Researcher: The target is phosphoribosyl-AMP cyclohydrolase: MVELNFEKSVDGLLPAVVQDYVSGEVLMLAYINKLSWEKTLETGQAHYWSRSRNSLWLKGESSGNVQVIHDILVDCDSDTVVFKVDQIGDAACHTGHRSCFFRRVHQGELVVEGKPLFDPAQVYGSK

The starting nanobody, numbered sequentially along its chain, is: QVQLQESGGGLVQAGGSLRLSCAASGTFSFIYESGWYRQAPGKERELVASINNLGYTKYADSVKGRFTISRDNAKNTVYLQMNSLKPEDTAVYYCAVTDYYRGSPGGEKRYWGQGTQVTVSS

Predicted structure:
Amino acid sequence: MVELNFEKSVDGLLPAVVQDYVSGEVLMLAYINKLSWEKTLETGQAHYWSRSRNSLWLKGESSGNVQVIHDILVDCDSDTVVFKVDQIGDAACHTGHRSCFFRRVHQGELVVEGKPLFDPAQVYGSK
Amino acid sequence: QVQLQESGGGLVQAGGSLRLSCAASGTFSFIYESGWYRQAPGKERELVASINNLGYTKYADSVKGRFTISRDNAKNTVYLQMNSLKPEDTAVYYCAVTDYYRGSPGGEKRYWGQGTQVTVSS
């Protein structure tokens, strides 16, 4: 099993950049620890560590919109990864957007680009 | 559709070795898991070993340390090296692959080979 340099991080968390495996679009950034890394390798589905809940997080567990791992790139120091994924259900962001990076800095303002693929309140708000 | 061709089964004495091969062909999107299952007479089919597209392997407790699963991505072929065979390993061995289908929840399909007999004599 490939090992990452979790000891390099004070909190045992390393960043994971998430890209669409076909287009290369950056979908989100999240954090992994040793447990979520091992679960990702075991299942072929992206698992993260939720800092706010202090717990393991299978991306898309409630919605079914999991991220199927097609490829993993590891940086030169083994302390950052890129997950190249098939984002099931097309939206990586809980806001309904394909990417969590849907706002652009333009002339000193945040400008929303595009529209959510679904209404987040209809998918998540009833939980 | 995916077609699987197993080979390498046969009769072997206890303590011997066999290598099973499973070549995948046909139309598939993305094989994210491949594995070997076995079914002895009167028993349920059980997982023997699996390997996913990231290289993670799983083994049944009864075969750990004796069997090794591997794959050759260029040939779409998965192998099971079986060492230190025991009479209890006698079974029909089935290759299985799971093909995954872009963008569709529940779009995975599992395909099975026809099976190859492994018989270990004492």

Modeller: Every structure and binding effect discussed here is computed, not measured.

Researcher: What does p.Tyr56Arg/p.Lys58His do in the nanobody's CDR2?

Modeller: It is predicted to weaken binding sharply, leaving no reliable pose. Tyr56 rests against the target's Met1, Leu41 and Glu42, while Lys58 only grazes Glu42. Losing the aromatic ring may be the larger cost, but the two mutations come together.

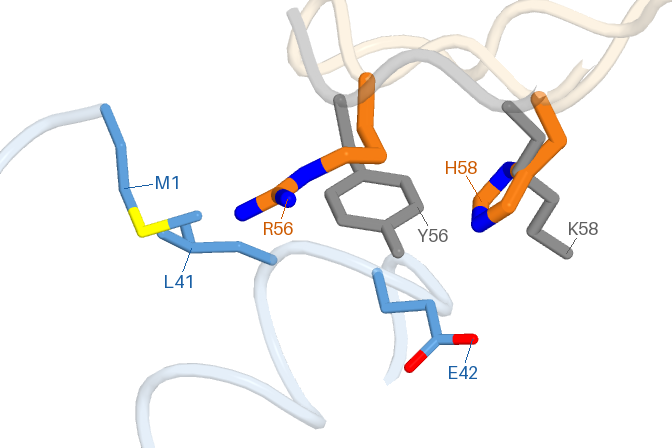
The p.Tyr56Arg/p.Lys58His sites by target Met1, Leu41 and Glu42, with old side chains gray, new ones orange and target residues blue. Throughout, dashed lines are the polar contacts of just the one model drawn; the discussion ignores those that don't recur across predictions.

Researcher: And p.Lys109Gln in CDR3?

Modeller: It scores level with the starting design, which remains the current lead. Neither side chain makes lasting contact with the target.

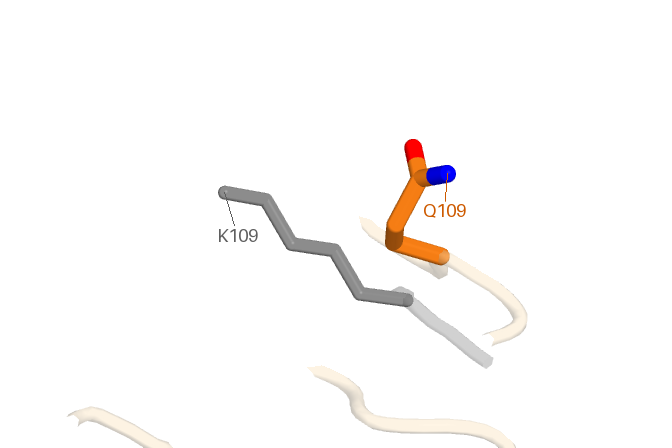
The p.Lys109Gln site, with no target residue near enough to draw.

Researcher: What about p.Asn52Trp in CDR2?

Modeller: This mutant is predicted to destabilize the complex severely, and no dependable pose emerges. Asn52 hydrogen-bonds to the target's backbone at Leu41 and Glu42. Such bonds need precise geometry, which a bulky indole probably cannot reproduce.

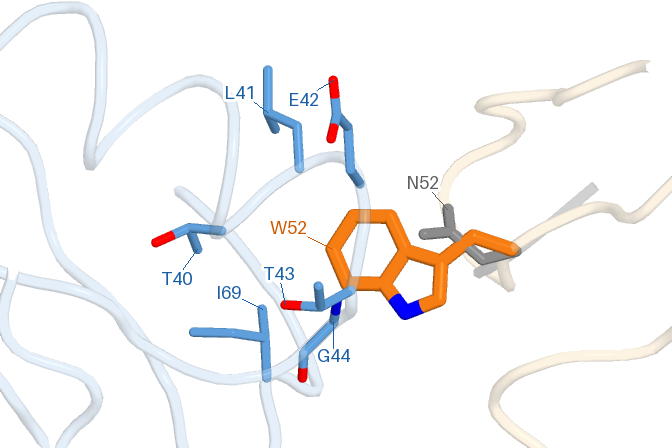
The p.Asn52Trp site beside target Thr40 to Gly44 and Ile69.

Researcher: How does p.Lys58Arg fare?

Modeller: Predicted binding is essentially unchanged, so it is not kept. Arginine turns a glancing contact with the target's Glu42 into a salt bridge, but the cost of shedding water may cancel that gain.

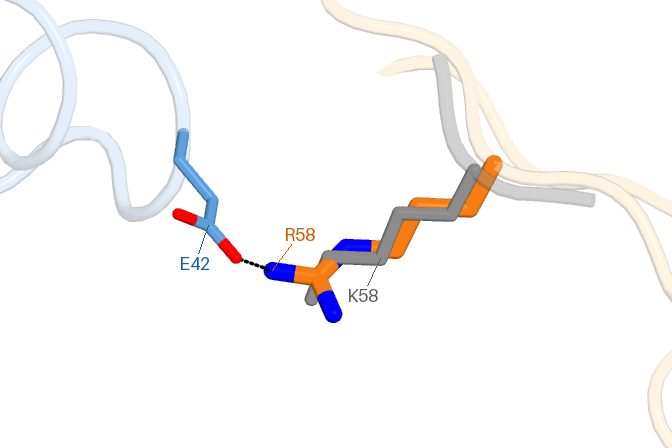
The p.Lys58Arg site with target Glu42.

Researcher: What happens with p.Asn52Ser/p.Tyr100Leu/p.Gly103Asn?

Modeller: It scores far below the current lead, without a trustworthy pose. Besides Asn52, it alters CDR3's Tyr100, which lies against the target's Val68 and Ile88, and Gly103, whose backbone hydrogen-bonds to the target's Asp86. Serine may be too short to replace Asn52, or the loop may need glycine's flexibility.

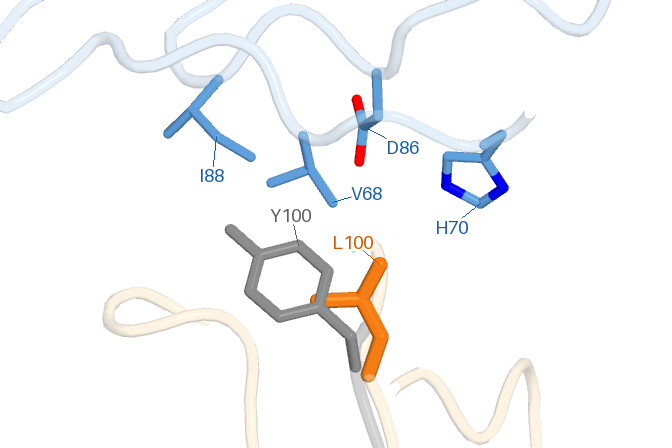
The p.Tyr100Leu mutation, overlaid on the earlier pose, near target Val68, His70, Asp86 and Ile88.

Researcher: And p.Leu54Phe/p.Tyr56Thr/p.Tyr101Leu?

Modeller: These are predicted to diminish binding greatly, and the pose becomes uncertain. CDR2's Leu54 nestles against a hydrophobic patch formed by the target's Leu41, Ile69 and Ile72. Phenylalanine may fit it poorly, and threonine offers less surface than Tyr56. CDR3's Tyr101 only brushes the target's Asp86.

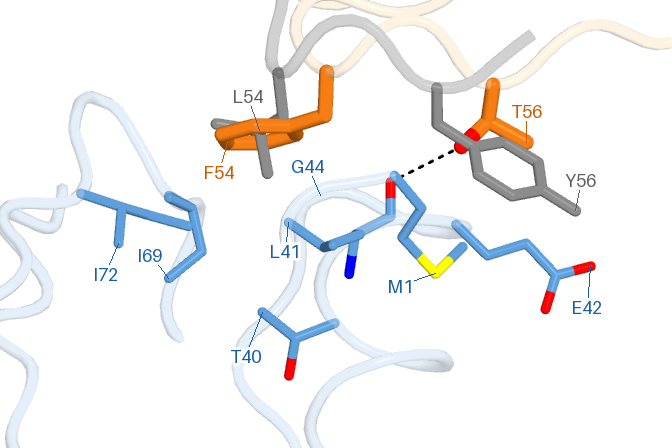
The p.Leu54Phe/p.Tyr56Thr sites near target Met1, Leu41, Glu42, Ile69 and Ile72.

Researcher: What of p.Leu54Ser/p.Tyr100Phe/p.Arg102Lys?

Modeller: The mutant falls far below the current lead, with no convincing placement. CDR3's Arg102 forms salt bridges with the target's Asp20 and Asp86 and leans on Tyr21 and Val22, despite the target's like-charged Arg98 nearby. Lysine keeps the charge but lacks the flat guanidinium group. Serine also removes Leu54's hydrophobic bulk and Tyr100 loses its hydroxyl, so the cause is unresolved.

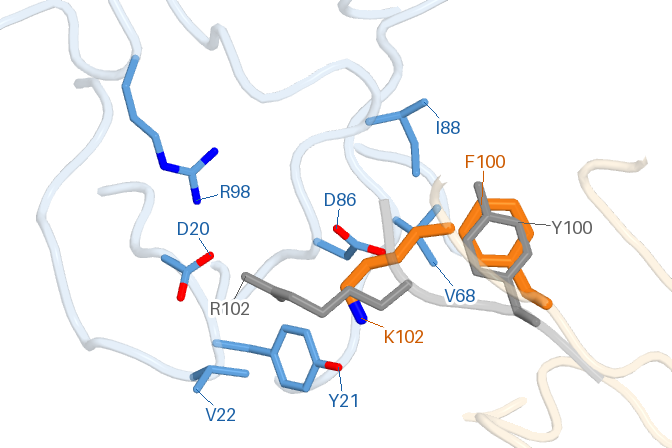
The p.Tyr100Phe/p.Arg102Lys mutations, overlaid on the earlier pose, near target Asp20, Tyr21, Val22, Val68, Asp86 and Ile88.

Researcher: How about p.Phe30Asn/p.Tyr56Gln?

Modeller: Together they are predicted to weaken binding greatly, with no settled pose. CDR1's Phe30 sits against the target's His70. Both it and Tyr56 trade rings for polar amides, which probably pack less well.

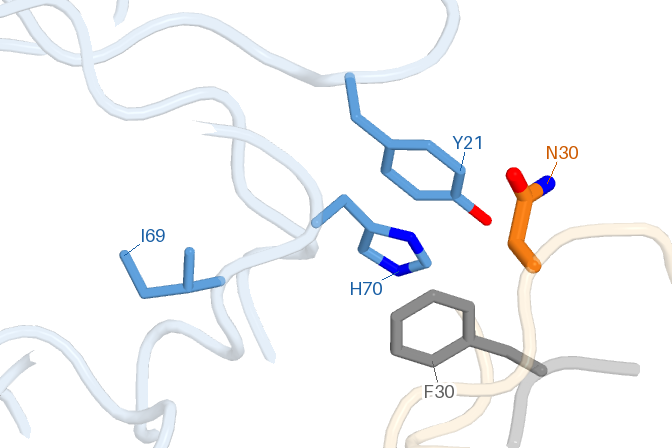
The p.Phe30Asn site near target Tyr21, Ile69 and His70.

Researcher: And p.Leu54Tyr/p.Tyr56His?

Modeller: This pair scores far below the current lead and cannot be placed reliably. Tyrosine may crowd the hydrophobic patch that Leu54 covers, while histidine offers the target's Met1 and Leu41 a smaller, more polar ring.

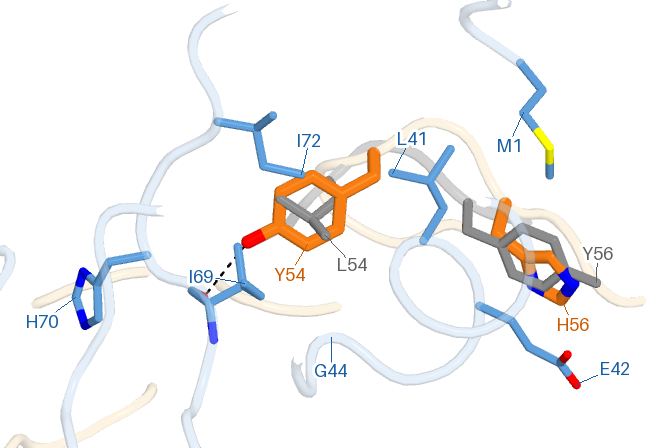
The p.Leu54Tyr/p.Tyr56His sites near target Met1, Leu41, Glu42, Ile69 and Ile72.

Researcher: What does p.Tyr56Trp/p.Tyr101Lys/p.Ser104Gln do?

Modeller: It is predicted to boost binding and becomes the current lead. Trp56 covers the same target residues as tyrosine, Met1, Leu41 and Glu42, with a broader ring. In CDR3, Lys101 and Gln104 merely skim the target's Asp86 and Ile88, like their predecessors. Nearby, the binder's Gly103 gains a backbone hydrogen bond to the target's Gly89, and Pro105 settles against that glycine. Either region could supply the gain.

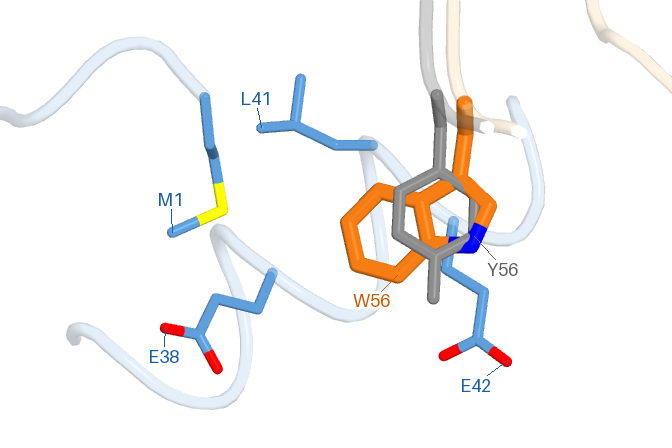
The p.Tyr56Trp site with target Met1, Glu38, Leu41 and Glu42.

Researcher: From there, what about p.Phe30Tyr/p.Tyr32Arg/p.Leu54Asn?

Modeller: The combination is predicted to destabilize the complex badly, leaving no credible pose. In the current lead, CDR1's Tyr32 hydrogen-bonds to the backbone of the target's Thr43 and touches Gly44 and Val68. Polar asparagine on Leu54's hydrophobic patch is a plausible cause, though Arg32 or the hydroxyl added to Phe30 could contribute.

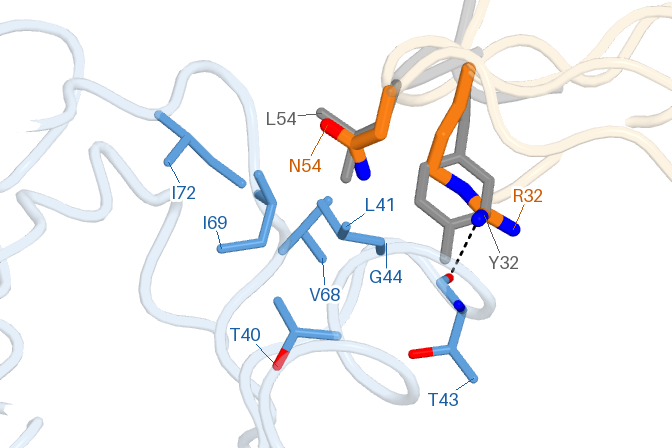
The p.Tyr32Arg/p.Leu54Asn sites near target Leu41, Thr43, Gly44, Val68, Ile69 and Ile72.

Researcher: And p.Asn53Ser in CDR2?

Modeller: It scores about the same as the current lead and is not adopted. Asn53 hydrogen-bonds to the backbone of the target's Ile69, which serine hardly reaches. That bond appears dispensable.

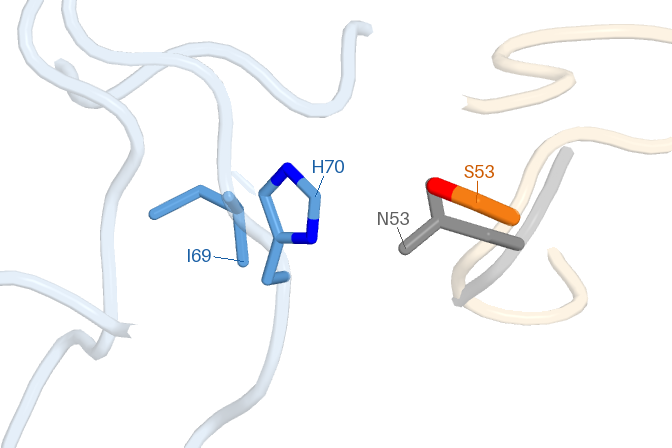
The p.Asn53Ser site with target Ile69 and His70.

Researcher: What comes of p.Tyr100Arg?

Modeller: This mutation is predicted to strengthen binding, and it joins the current lead. Arginine keeps tyrosine's contact with the target's Val68 but gives up Ile88, and the binder's Pro105 leaves the target's Gly89. These contacts do not explain the gain.

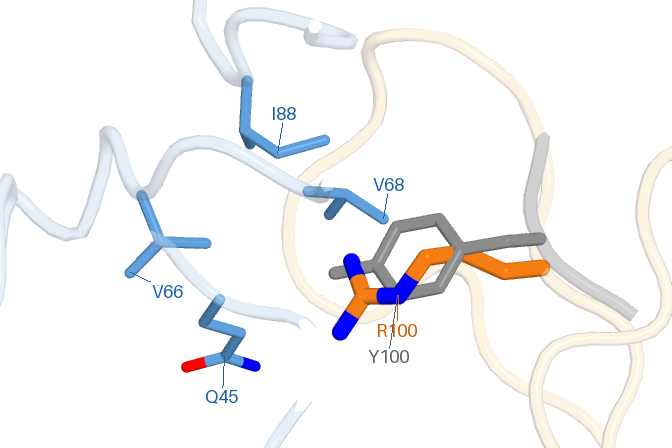
The p.Tyr100Arg site near target Gln45, Val66, Val68 and Ile88.

Researcher: How does p.Lys109Gln behave in this background?

Modeller: It makes no appreciable difference to predicted binding and is left out. The position still has no persistent contact with the target.

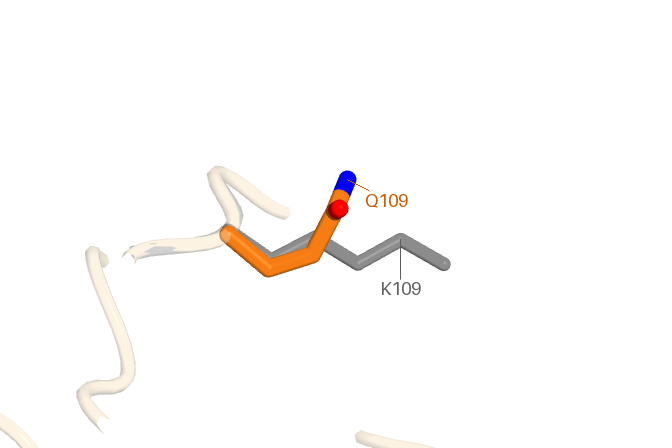
The p.Lys109Gln site, with no target residue within drawing range.

Researcher: And p.Tyr32Gly/p.Trp56Tyr/p.Lys101Glu?

Modeller: The mutant scores on a par with the current lead, which stays. Gly32 loses tyrosine's contacts, Tyr56 covers what tryptophan did, and Glu101 only brushes the target's Asp86 and Ile88. Meanwhile the binder's Phe30 picks up the target's Val68, and Pro105 regains Gly89. Effects may offset each other, but neither Tyr32 nor Trp56 looks essential.

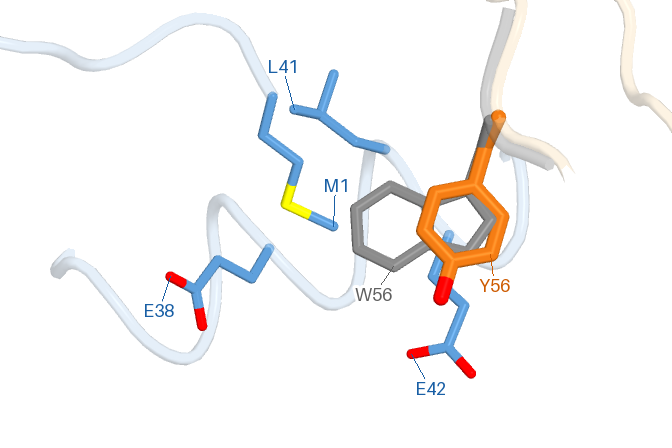
The p.Trp56Tyr site with target Met1, Glu38, Leu41 and Glu42.

Researcher: What about p.Tyr32Pro/p.Asp99Glu?

Modeller: The pair is predicted to stabilize the complex, giving a new current lead. Pro32 gives up tyrosine's contacts with the target's Thr43, Gly44 and Val68, and CDR3 position 99 makes no steady contact before or after. Proline might stiffen CDR1 in a useful shape, but the contacts offer no explanation, and neither mutation is tested alone.

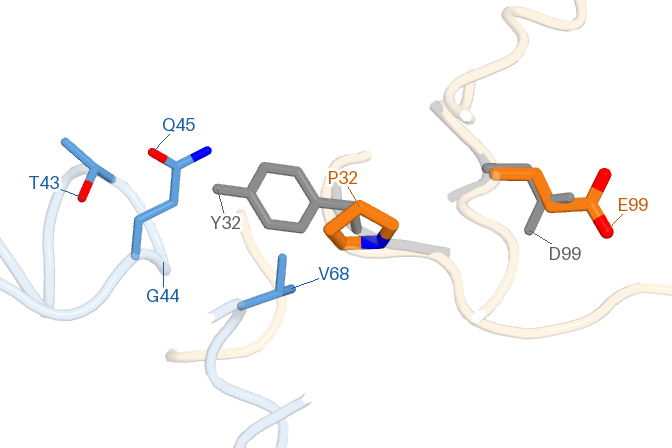
The p.Tyr32Pro/p.Asp99Glu sites near target Thr43, Gly44, Gln45 and Val68.

Researcher: And p.Leu54Pro/p.Arg100Asn?

Modeller: It scores far below the current lead, with no reliable pose. Proline could distort CDR2 while removing leucine's packing, and asparagine may be too short to reach the target's Val68 as Arg100 does.

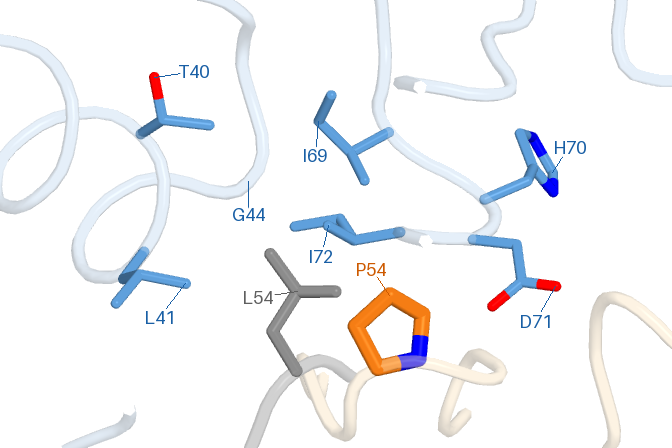
The p.Leu54Pro site near target Leu41, Ile69 and Ile72.

Researcher: What does p.Phe30Lys/p.Arg102Phe/p.Gln104Ile do?

Modeller: It is predicted to diminish binding drastically, and the pose is again unresolved. Phe30 by now rests on the target's Val68 and His70, where lysine offers no ring. Phenylalanine cannot replace Arg102's salt bridge to the target's Asp20. Gln104 only grazes the target's Ile88, so it probably matters less.

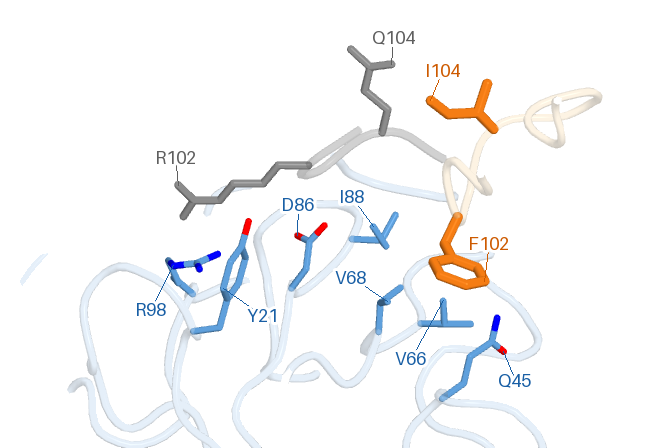
The p.Arg102Phe/p.Gln104Ile mutations, overlaid on the earlier pose, near target Tyr21, Asp86, Ile88 and Arg98.

Researcher: Which design is best overall?

Modeller: The one carrying p.Tyr32Pro/p.Tyr56Trp/p.Asp99Glu/p.Tyr100Arg/p.Tyr101Lys/p.Ser104Gln scores far above the start and has a confidently predicted interface. Its sequence is: QVQLQESGGGLVQAGGSLRLSCAASGTFSFIPESGWYRQAPGKERELVASINNLGWTKYADSVKGRFTISRDNAKNTVYLQMNSLKPEDTAVYYCAVTERKRGQPGGEKRYWGQGTQVTVSS

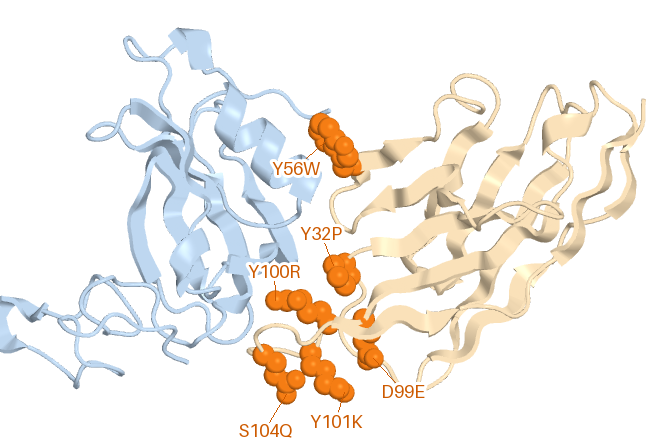
The final complex, target pale blue and binder pale orange, with side chains that differ from the start as orange spheres.

Researcher: What does this target want from a binder?

Modeller: In CDR2, the predictions favor the small amide of Asn52 against the target's Leu41 and Glu42 backbone, aliphatic Leu54 on its Leu41, Ile69 and Ile72 patch, and tryptophan or tyrosine at 56 over its Met1, Leu41 and Glu42. In CDR1, they favor aromatic Phe30 against the target's Val68 and His70. In CDR3, they favor Arg100 along the target's Val68, Arg102 paired with its Asp20, Gly103 bonding through the backbone to its Asp86, and Pro105 on its Ile88. Proline at binder position 32 is favored together with Glu99, while positions 53, 58, 101 and 109 tolerate some change.

The predictions argue against bulk at 52, smaller or more polar residues at 56, and replacing Phe30, Leu54 or Arg102. Only the warning at 52 rests on a single mutation; the others are inferred from combinations.